Biochemist: The target is the 3-hydroxyacyl-[acyl-carrier-protein] dehydratase FabZ from Planctomycetota.

Target sequence: MRFTLIDRITDLVPGERIVATKCLSLAEEYLQDHFPLFPVMPGVLMLEAMTQTSAWLIRASEDFMHSVVILHEARNVKYADFVEPGEVLTVTSELVKQEGRLTTFKVKGTVAGNPAVSAKLVLDRYNLGGDEKSSSDRHAIVNSRELFDLLYPEASRV

Starting minibinder: MRFRLSFLGISVDADVPESLSDDDVVRAYALLFLNQRGRFDREDRELAEQYLADHPDEVDPEFD

The predicted pose of the binder on its target:
């Protein structure tokens, strides 16, 4: 089971854009035990936050049609600042284009409105069983829908 | 410092802080890509690190 880094989706316009947040906490010492390079929110985790945010835009835009949504390419990743415990990384991802399985995004992350990271991302989406979903595909899609409802509850959608 | 990595069909091009060691940068991104491909989850980290140690030629980093 993959770890979920995004804590909340705060805005979503299907096919267009998403805004999500990651709150960094000292309780994330667990991450330090598994990734000893992470005494602050390192660039690798900022990239993961941008990837997961973009993946949620794909999933919600396509009514959770694909079980696998993963990073294919990260272009021109620029790290402008660190994110420290007690801070919130706000990620905005905008869909730029879609070509076959691949979707391209312009993504940025800010802390209190100040730039922390930016990149252009390309994500790949598919089902393990191809056009016919396997049981593993269906299970993963159900789990993704349940998690999405937790991250973006109906009350947050004004 | 300019950093490029291709591994497991995923590529990255990033400006990373020069204060980080080259080996630490490569390892962090390679572990992330292994997780992305479902090879190892975060609780299998020791297995993922052993995989990288056993297959050094699969990771082809570039620093400027």
């Amino acid at each position: 089971m993959r770890f979920t880094l995004i804590d909340r989706i705060t805005d979503l316009v299907p096919g267009e854009r998403i805004v999500a947040t990651k709150c960094l906490s000292l309780a994330e010492e667990y991450l330090q035990d598994h990734f000893p390079l992470f005494p602050v929110m390192p660039g690798v985790l900022m990239l993961e936050a941008m990837t997961q945010t973009s993946a949620w835009l794909i999933r919600a835009s396509e009514d959770f049609m694909h079980s696998v949504v993963i990073l294919h390419e990260a272009r021109n990743v620029k790290y402008a600042d660190f994110v420290e415990p007690g801070e919130v990384l706000t990620v905005t991802s905008e869909l730029v284009k879609q070509e076959g399985r691949l979707t391209t995004f312009k993504v940025k992350g800010t802390v209190a409105g100040n730039p922390a990271v930016s990149a252009k991302l390309v994500l790949d989406r598919y089902n393990l069983g191809g056009d016919e979903k396997s049981s593993s595909d269906r299970h993963a899609i159900v789990n993704s829908r349940e998690l999405f409802d937790l991250l973006y509850p109906e009350a947050s959608r004004v | 410092m300019r950093f490029r990595l291709s591994f497991l069909g995923i590529s990255v091009d990033a400006d990373v802080p020069e204060s980080l060691s080259d080996d630490d940068v490569v390892r962090a991104y390679a572990l992330l890509f292994l997780n992305q491909r479902g090879r190892f989850d975060r609780e299998d980290r020791e297995l993922a690190e052993q995989y990288l140690a056993d297959h050094p030629d699969e990771v082809d980093p570039e620093f400027d």

Structural biologist: Every structure and outcome here is a prediction, not a measurement.

Biochemist: Binder Asp24 and Arg27 touch target Leu37 and Pro36, respectively. Claim: mutant p.Asp24Phe/p.Arg27Tyr binds better than the template, our best design so far. Agree or disagree?

Structural biologist: Disagree; predicted binding is far worse, with no reliable placement on the target. Two aromatics may suit this edge poorly, though their effects can't be separated. The template stays.

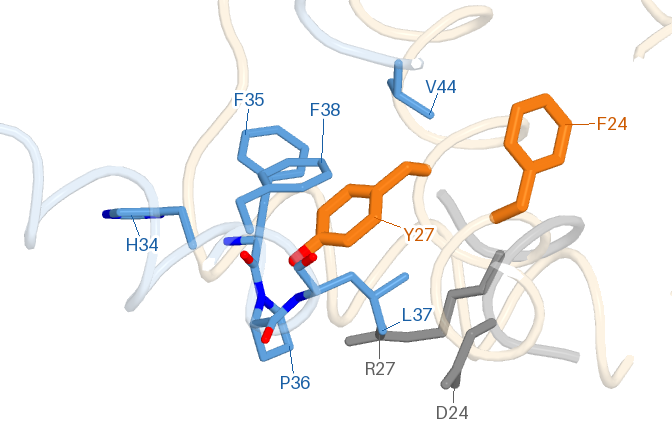
Swaps p.Asp24Phe/p.Arg27Tyr overlaid on the template's pose, with old side chains gray, new ones orange, and target residues including Pro36 and Leu37 blue. In every panel, a dashed line is a polar contact in that particular model; the text follows the consensus of the predictions, so the two can differ.

Biochemist: On the binder's second strand, Ser11 pairs backbones with target His72 and Ala74, and Val12 touches that alanine. How does p.Ser11Arg/p.Val12Ile change affinity?

Structural biologist: It is predicted to rise, making this the template. Arg11 keeps the pairing and adds a salt bridge to target Glu73, while the longer Ile12 also reaches target Val77. Either could reinforce the paired strands.

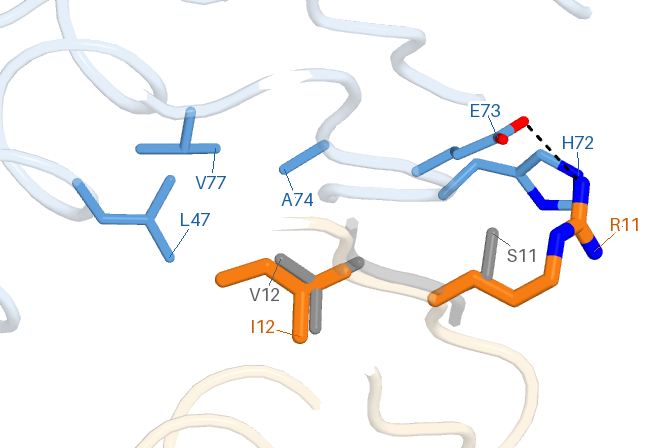
Swaps p.Ser11Arg/p.Val12Ile beside target Glu73, Ala74 and Val77.

Biochemist: In the binder's loops, Leu20 contacts target Pro39 and Val40, while Arg42 touches target Tyr30 and hydrogen-bonds to the neighboring Glu29 backbone. Up, down or flat for p.Leu20Ala/p.Arg42Ala?

Structural biologist: Predicted binding goes far down, and no convincing complex forms. Alanine is probably too short to maintain those contacts.

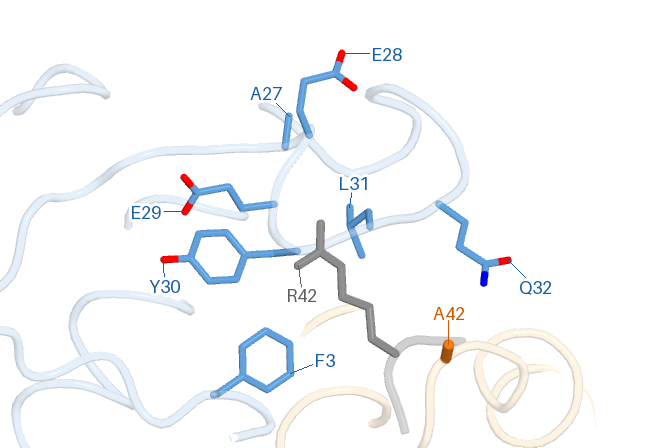
Swap p.Arg42Ala overlaid on the template's pose, near target Glu29 and Tyr30.

Biochemist: Leu32, on the binder's first helix, rests against target Val44, Leu47 and Glu48; binder loop residue Glu43 has no lasting partner. Claim: p.Leu32His/p.Glu43Gln binds better. Agree?

Structural biologist: Disagree; modelled binding is much weaker and the placement uncertain. Polar histidine in a largely greasy patch is my suspect, but it isn't tested alone.

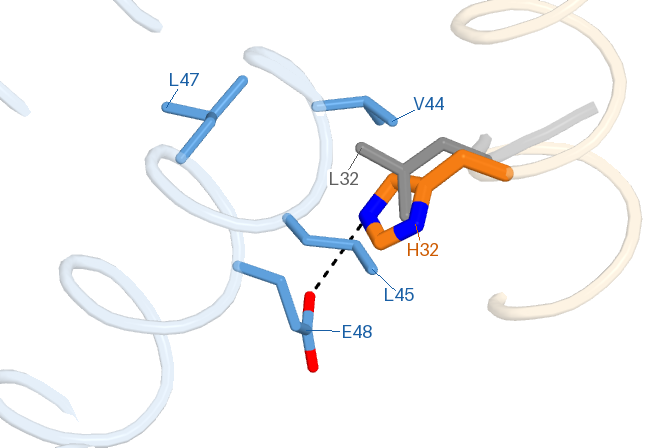
Swap p.Leu32His beside target Val44, Leu47 and Glu48.

Biochemist: Binder helix residue Gln36 hydrogen-bonds to target Glu48 and touches target Leu71; binder Arg42 still meets target Glu29 and Tyr30. What does p.Gln36Met/p.Arg42Phe do to affinity?

Structural biologist: It is predicted to stay about level, so neither swap is kept. Met36 lies against target Glu48, Thr51 and Leu71, and Phe42 against target His34 and Phe35. New packing may offset the lost hydrogen bonds.

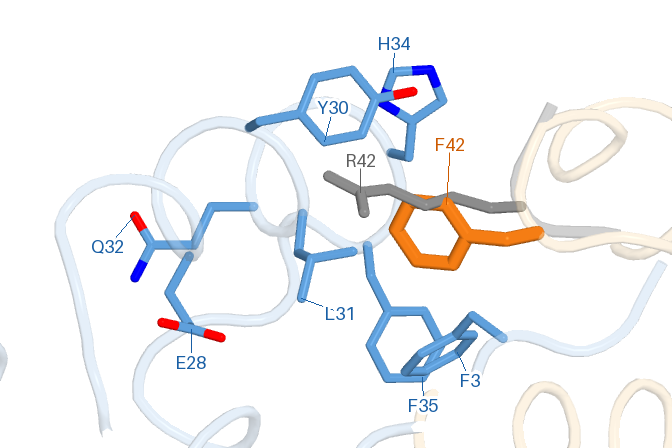
Swap p.Arg42Phe with target Tyr30, His34 and Phe35.

Biochemist: Binder helix residue Leu31 grazes target Leu37, while binder Glu43 and third-strand Pro61 make no consistent contact. Up, down or flat for p.Leu31Ala/p.Glu43Ile/p.Pro61Val?

Structural biologist: Up, by prediction, and all three join the template. Ile43 meets target Phe3, whereas Ala31 and Val61 have no regular partners. Binder Gln36 gains a backbone hydrogen bond to target Arg2, though contacts with target Pro39 and Val40 disappear. Isoleucine against an aromatic ring is a plausible contributor.

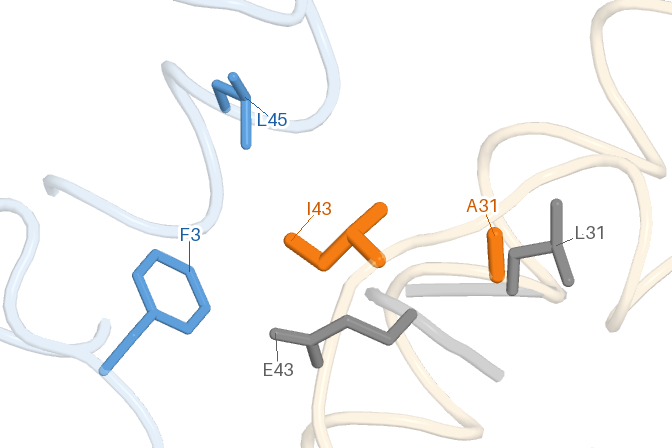
Swaps p.Leu31Ala/p.Glu43Ile near target Phe3 and Leu45, with the old binder overlaid on the new pose.

Biochemist: Binder Asp15 pairs backbones with target Val77, and binder Gln36 engages target Arg2, Glu48 and Leu71. Claim: p.Asp15Arg/p.Gln36Lys beats the template. Agree?

Structural biologist: Disagree; computed binding is far worse. Arg15 keeps the pairing and Lys36 forms a salt bridge with target Glu48, but the glutamine's other contacts go, as does binder Arg37's hydrogen bond to target Leu71. The new charge pair may not repay those losses.

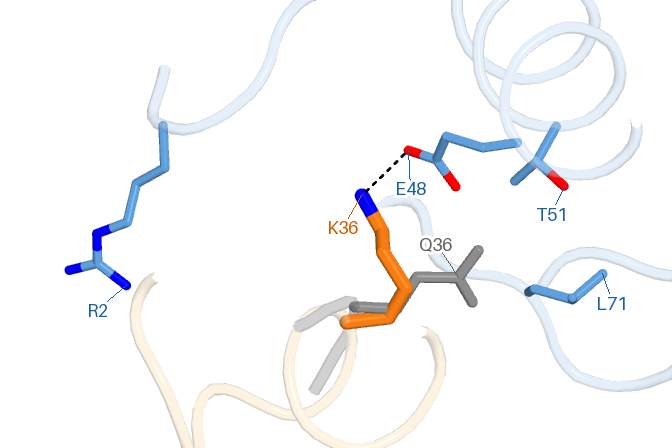
Swap p.Gln36Lys among target Arg2, Glu48 and Leu71.

Biochemist: Binder Asp13 pairs backbones with target Ala74, Asn76 and Val77. On the binder's helix, Tyr29 touches target Val44 and Leu47 and hydrogen-bonds to target Tyr79, while Arg37 meets target Ile70 and Leu71. How does p.Asp13Met/p.Tyr29Ile/p.Arg37Trp change affinity?

Structural biologist: Expected affinity falls sharply, with no dependable docking. Losing tyrosine's ring and hydroxyl could matter, but so could either other swap.

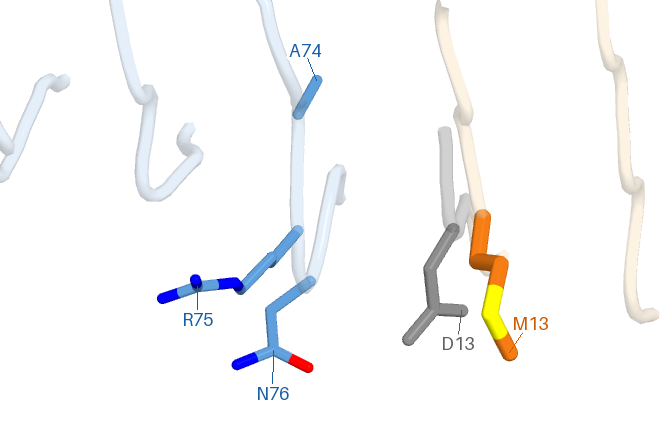
Swap p.Asp13Met beside target Ala74, Arg75 and Asn76.

Biochemist: Binder Ile10, Arg11 and Ile43 contact target Leu71, Glu73 and Phe3, respectively. Up, down or flat for p.Ile10Ser/p.Arg11Val/p.Ile43Val?

Structural biologist: Down, in the prediction. Ser10 hydrogen-bonds to target Leu71's backbone and Val11 keeps the strand pairing, but the salt bridge and the contact with target Phe3 vanish. Gains elsewhere apparently don't compensate.

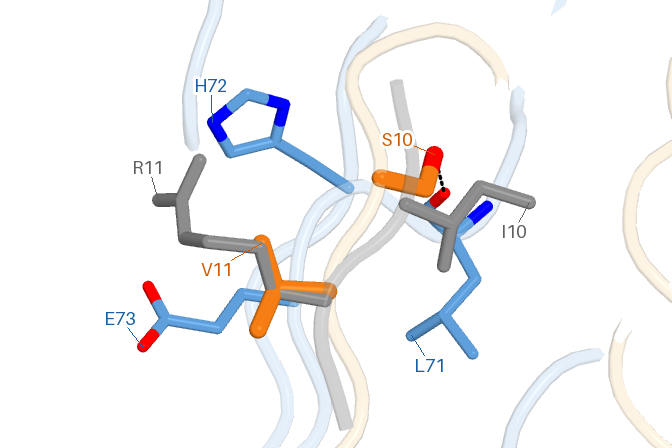
Swaps p.Ile10Ser/p.Arg11Val along target Leu71, His72 and Glu73.

Biochemist: Binder helix residue Phe33 only brushes target Leu47 and Leu71, and binder loop residue Val59 has no stable contact. Claim: p.Phe33Val/p.Val59Gly binds better. Agree?

Structural biologist: Agree; predicted binding improves, and this becomes the template. Neither new residue holds the target. However, binder Ile12 trades target Val77 for Leu47, binder Gln36 trades its bond to target Arg2 for one to the Leu71 backbone, and binder Ile43 adds target Leu45. Removing the bulky ring may let neighbors settle, though the contacts don't establish that.

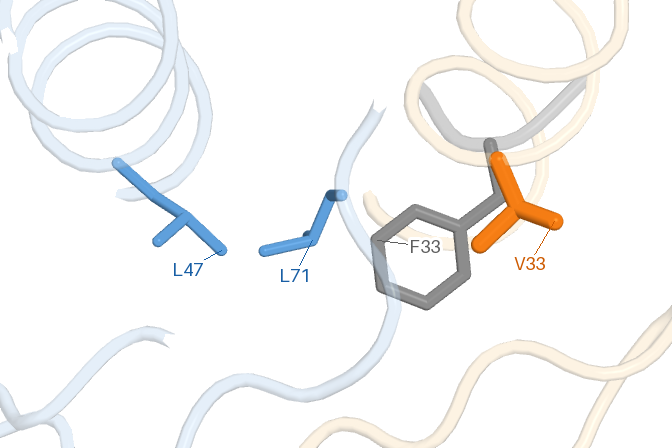
Swap p.Phe33Val near target Leu47 and Leu71.

Biochemist: Binder Ile10 still touches target Leu71, and binder Arg11 bridges to target Glu73. How does p.Ile10Val/p.Arg11Ser change affinity?

Structural biologist: It lowers computed affinity greatly. Val10 retains its contact and Ser11 the backbone pairing, so the missing salt bridge is the likeliest cause.

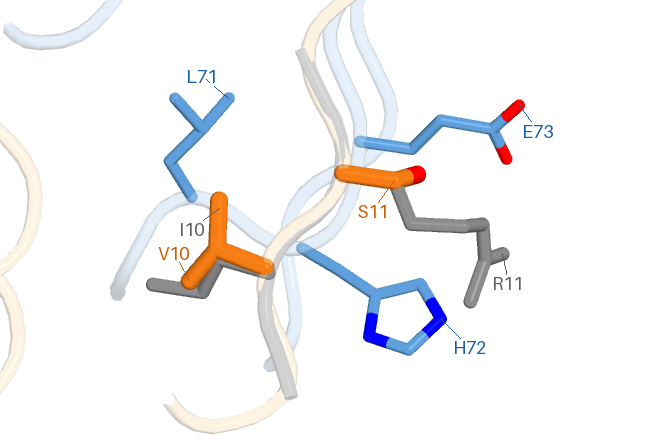
Swaps p.Ile10Val/p.Arg11Ser beside target Leu71, His72 and Glu73.

Biochemist: Binder helix residue Asn35 skims target Phe3 and Glu48, while binder Ile10 leans on target Leu71. Up, down or flat for p.Ile10Gly/p.Asn35His?

Structural biologist: Far down, as modelled. His35 settles against target Phe3, but Gly10 merely grazes target His72, and binder positions 10 and 36 both lose their packing with target Leu71. Glycine probably removes hydrophobic cover and loosens the strand.

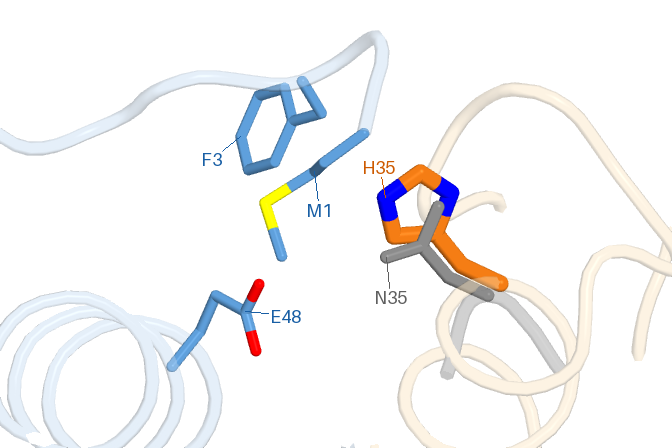
Swap p.Asn35His near target Phe3 and Glu48.

Biochemist: Binder loop residue Asp41 lightly contacts target Phe3, and binder Arg11 has its salt bridge. Claim: p.Arg11His/p.Asp41Ile improves binding. Agree?

Structural biologist: Disagree; it is predicted to be far worse. Ile41 gains a backbone hydrogen bond with target Phe3, but His11 keeps only the strand pairing. Shorter and mostly neutral, histidine seems a poor substitute beside target Glu73.

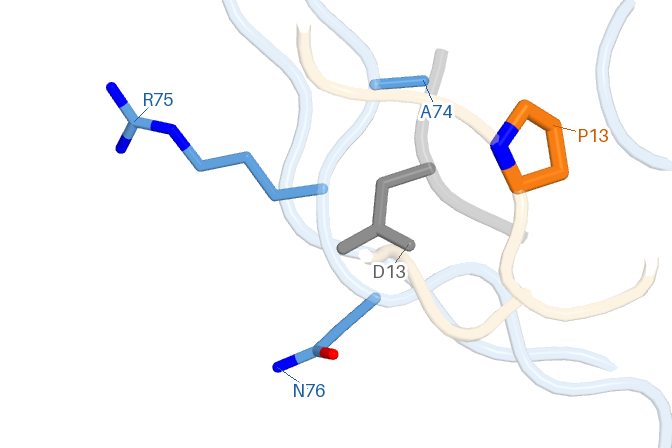
Swap p.Asp13Pro, from a separate mutant, overlaid on the template's pose near target Ala74, Arg75 and Asn76.

Biochemist: Before p.Arg11His/p.Asp41Ile in the order tried comes p.Asp13Pro/p.Ala28Val, on the same template. Binder Asp13 pairs with the target's backbone, and binder helix residue Ala28 touches target Val44. How does affinity change?

Structural biologist: Predicted affinity drops steeply, with no trustworthy placement. Proline lacks the amide hydrogen used in strand pairing, and valine may crowd the helix contact. Neither this mutant nor p.Arg11His/p.Asp41Ile is kept.

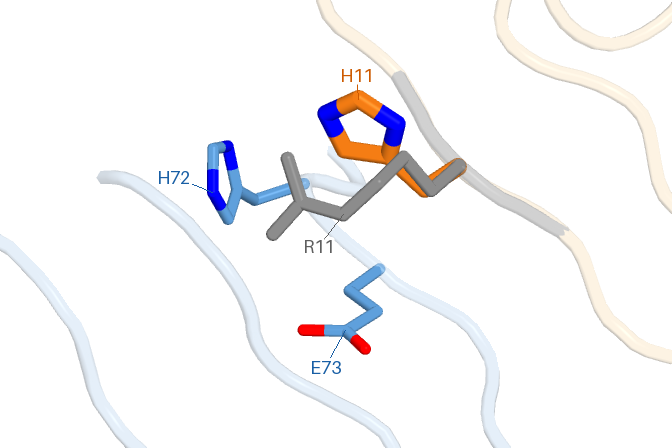
Swap p.Arg11His beside target His72 and Glu73.

Biochemist: Binder strand residue Ala14 touches target Val77, and binder Arg11 reaches target Glu73. Up, down or flat for p.Arg11Ala/p.Ala14Gly?

Structural biologist: Down, by prediction. Ala11 preserves backbone pairing without the salt bridge, and Gly14 only skims target Asn76 and Val77. Both losses may count, despite new contacts from binder Ile12 and Asp13.

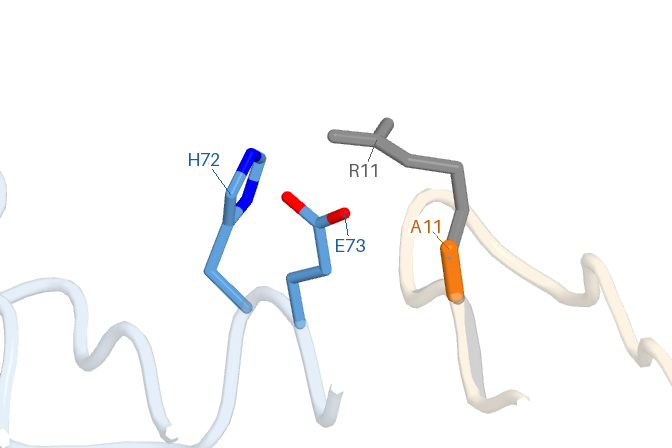
Swap p.Arg11Ala beside target His72 and Glu73.

Biochemist: On the binder's helix, Asp22 has no regular partner, Asn35 brushes target Phe3 and Glu48, and Arg37 grazes target Ile70 and Tyr126. Claim: p.Asp22Glu/p.Asn35His/p.Arg37Leu binds better. Agree?

Structural biologist: Disagree; predicted binding is about equal, so the template stays. His35 rests on target Phe3, Leu37 just reaches target Ile70, and Glu22 stays free. Histidine's tolerance here points toward Gly10 as the problem in p.Ile10Gly/p.Asn35His.

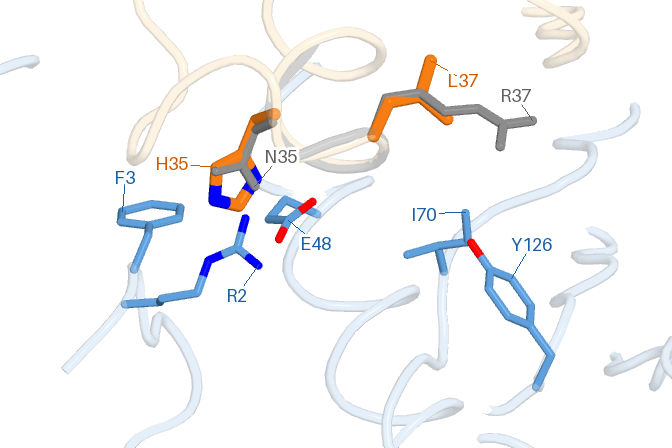
Swaps p.Asn35His/p.Arg37Leu near target Phe3, Glu48, Ile70 and Tyr126.

Biochemist: Which design comes out best?

Structural biologist: The one carrying p.Ser11Arg/p.Val12Ile/p.Leu31Ala/p.Phe33Val/p.Glu43Ile/p.Val59Gly/p.Pro61Val. Its predicted binding is far better than the start's, with a confidently modelled interface.

Final sequence: MRFRLSFLGIRIDADVPESLSDDDVVRAYAALVLNQRGRFDRIDRELAEQYLADHPDEGDVEFD

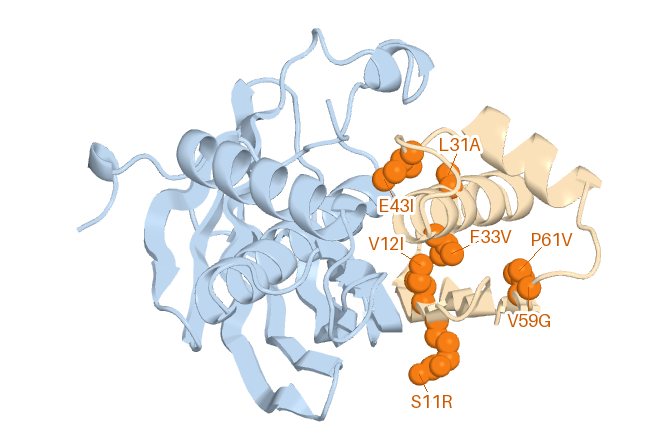
The final complex, with the target pale blue, the binder pale orange and changed side chains as orange spheres.

Biochemist: What does this target want from a binder?

Structural biologist: The predictions favor a strand whose positions 11, 13 and 15 pair with the target backbone from His72 to Val77. Along it, they favor arginine at 11 facing target Glu73, and nonpolar Ile10, Ile12 and Ala14. On the binder's helix, small Ala28, aromatic Tyr29 and aliphatic Leu32 cover the patch around target Val44 and Leu47, while Gln36 links target Glu48 and Leu71. Hydrophobic Ile43 in the binder's loop covers target Phe3 and Leu45.

They disfavor glycine or proline in the strand, losing the arginine at 11, histidine at 32, lysine at 36, aromatics at 24 and 27, and trimming both 20 and 42 to alanine. Since every mutant combines swaps, each single-position preference remains an inference.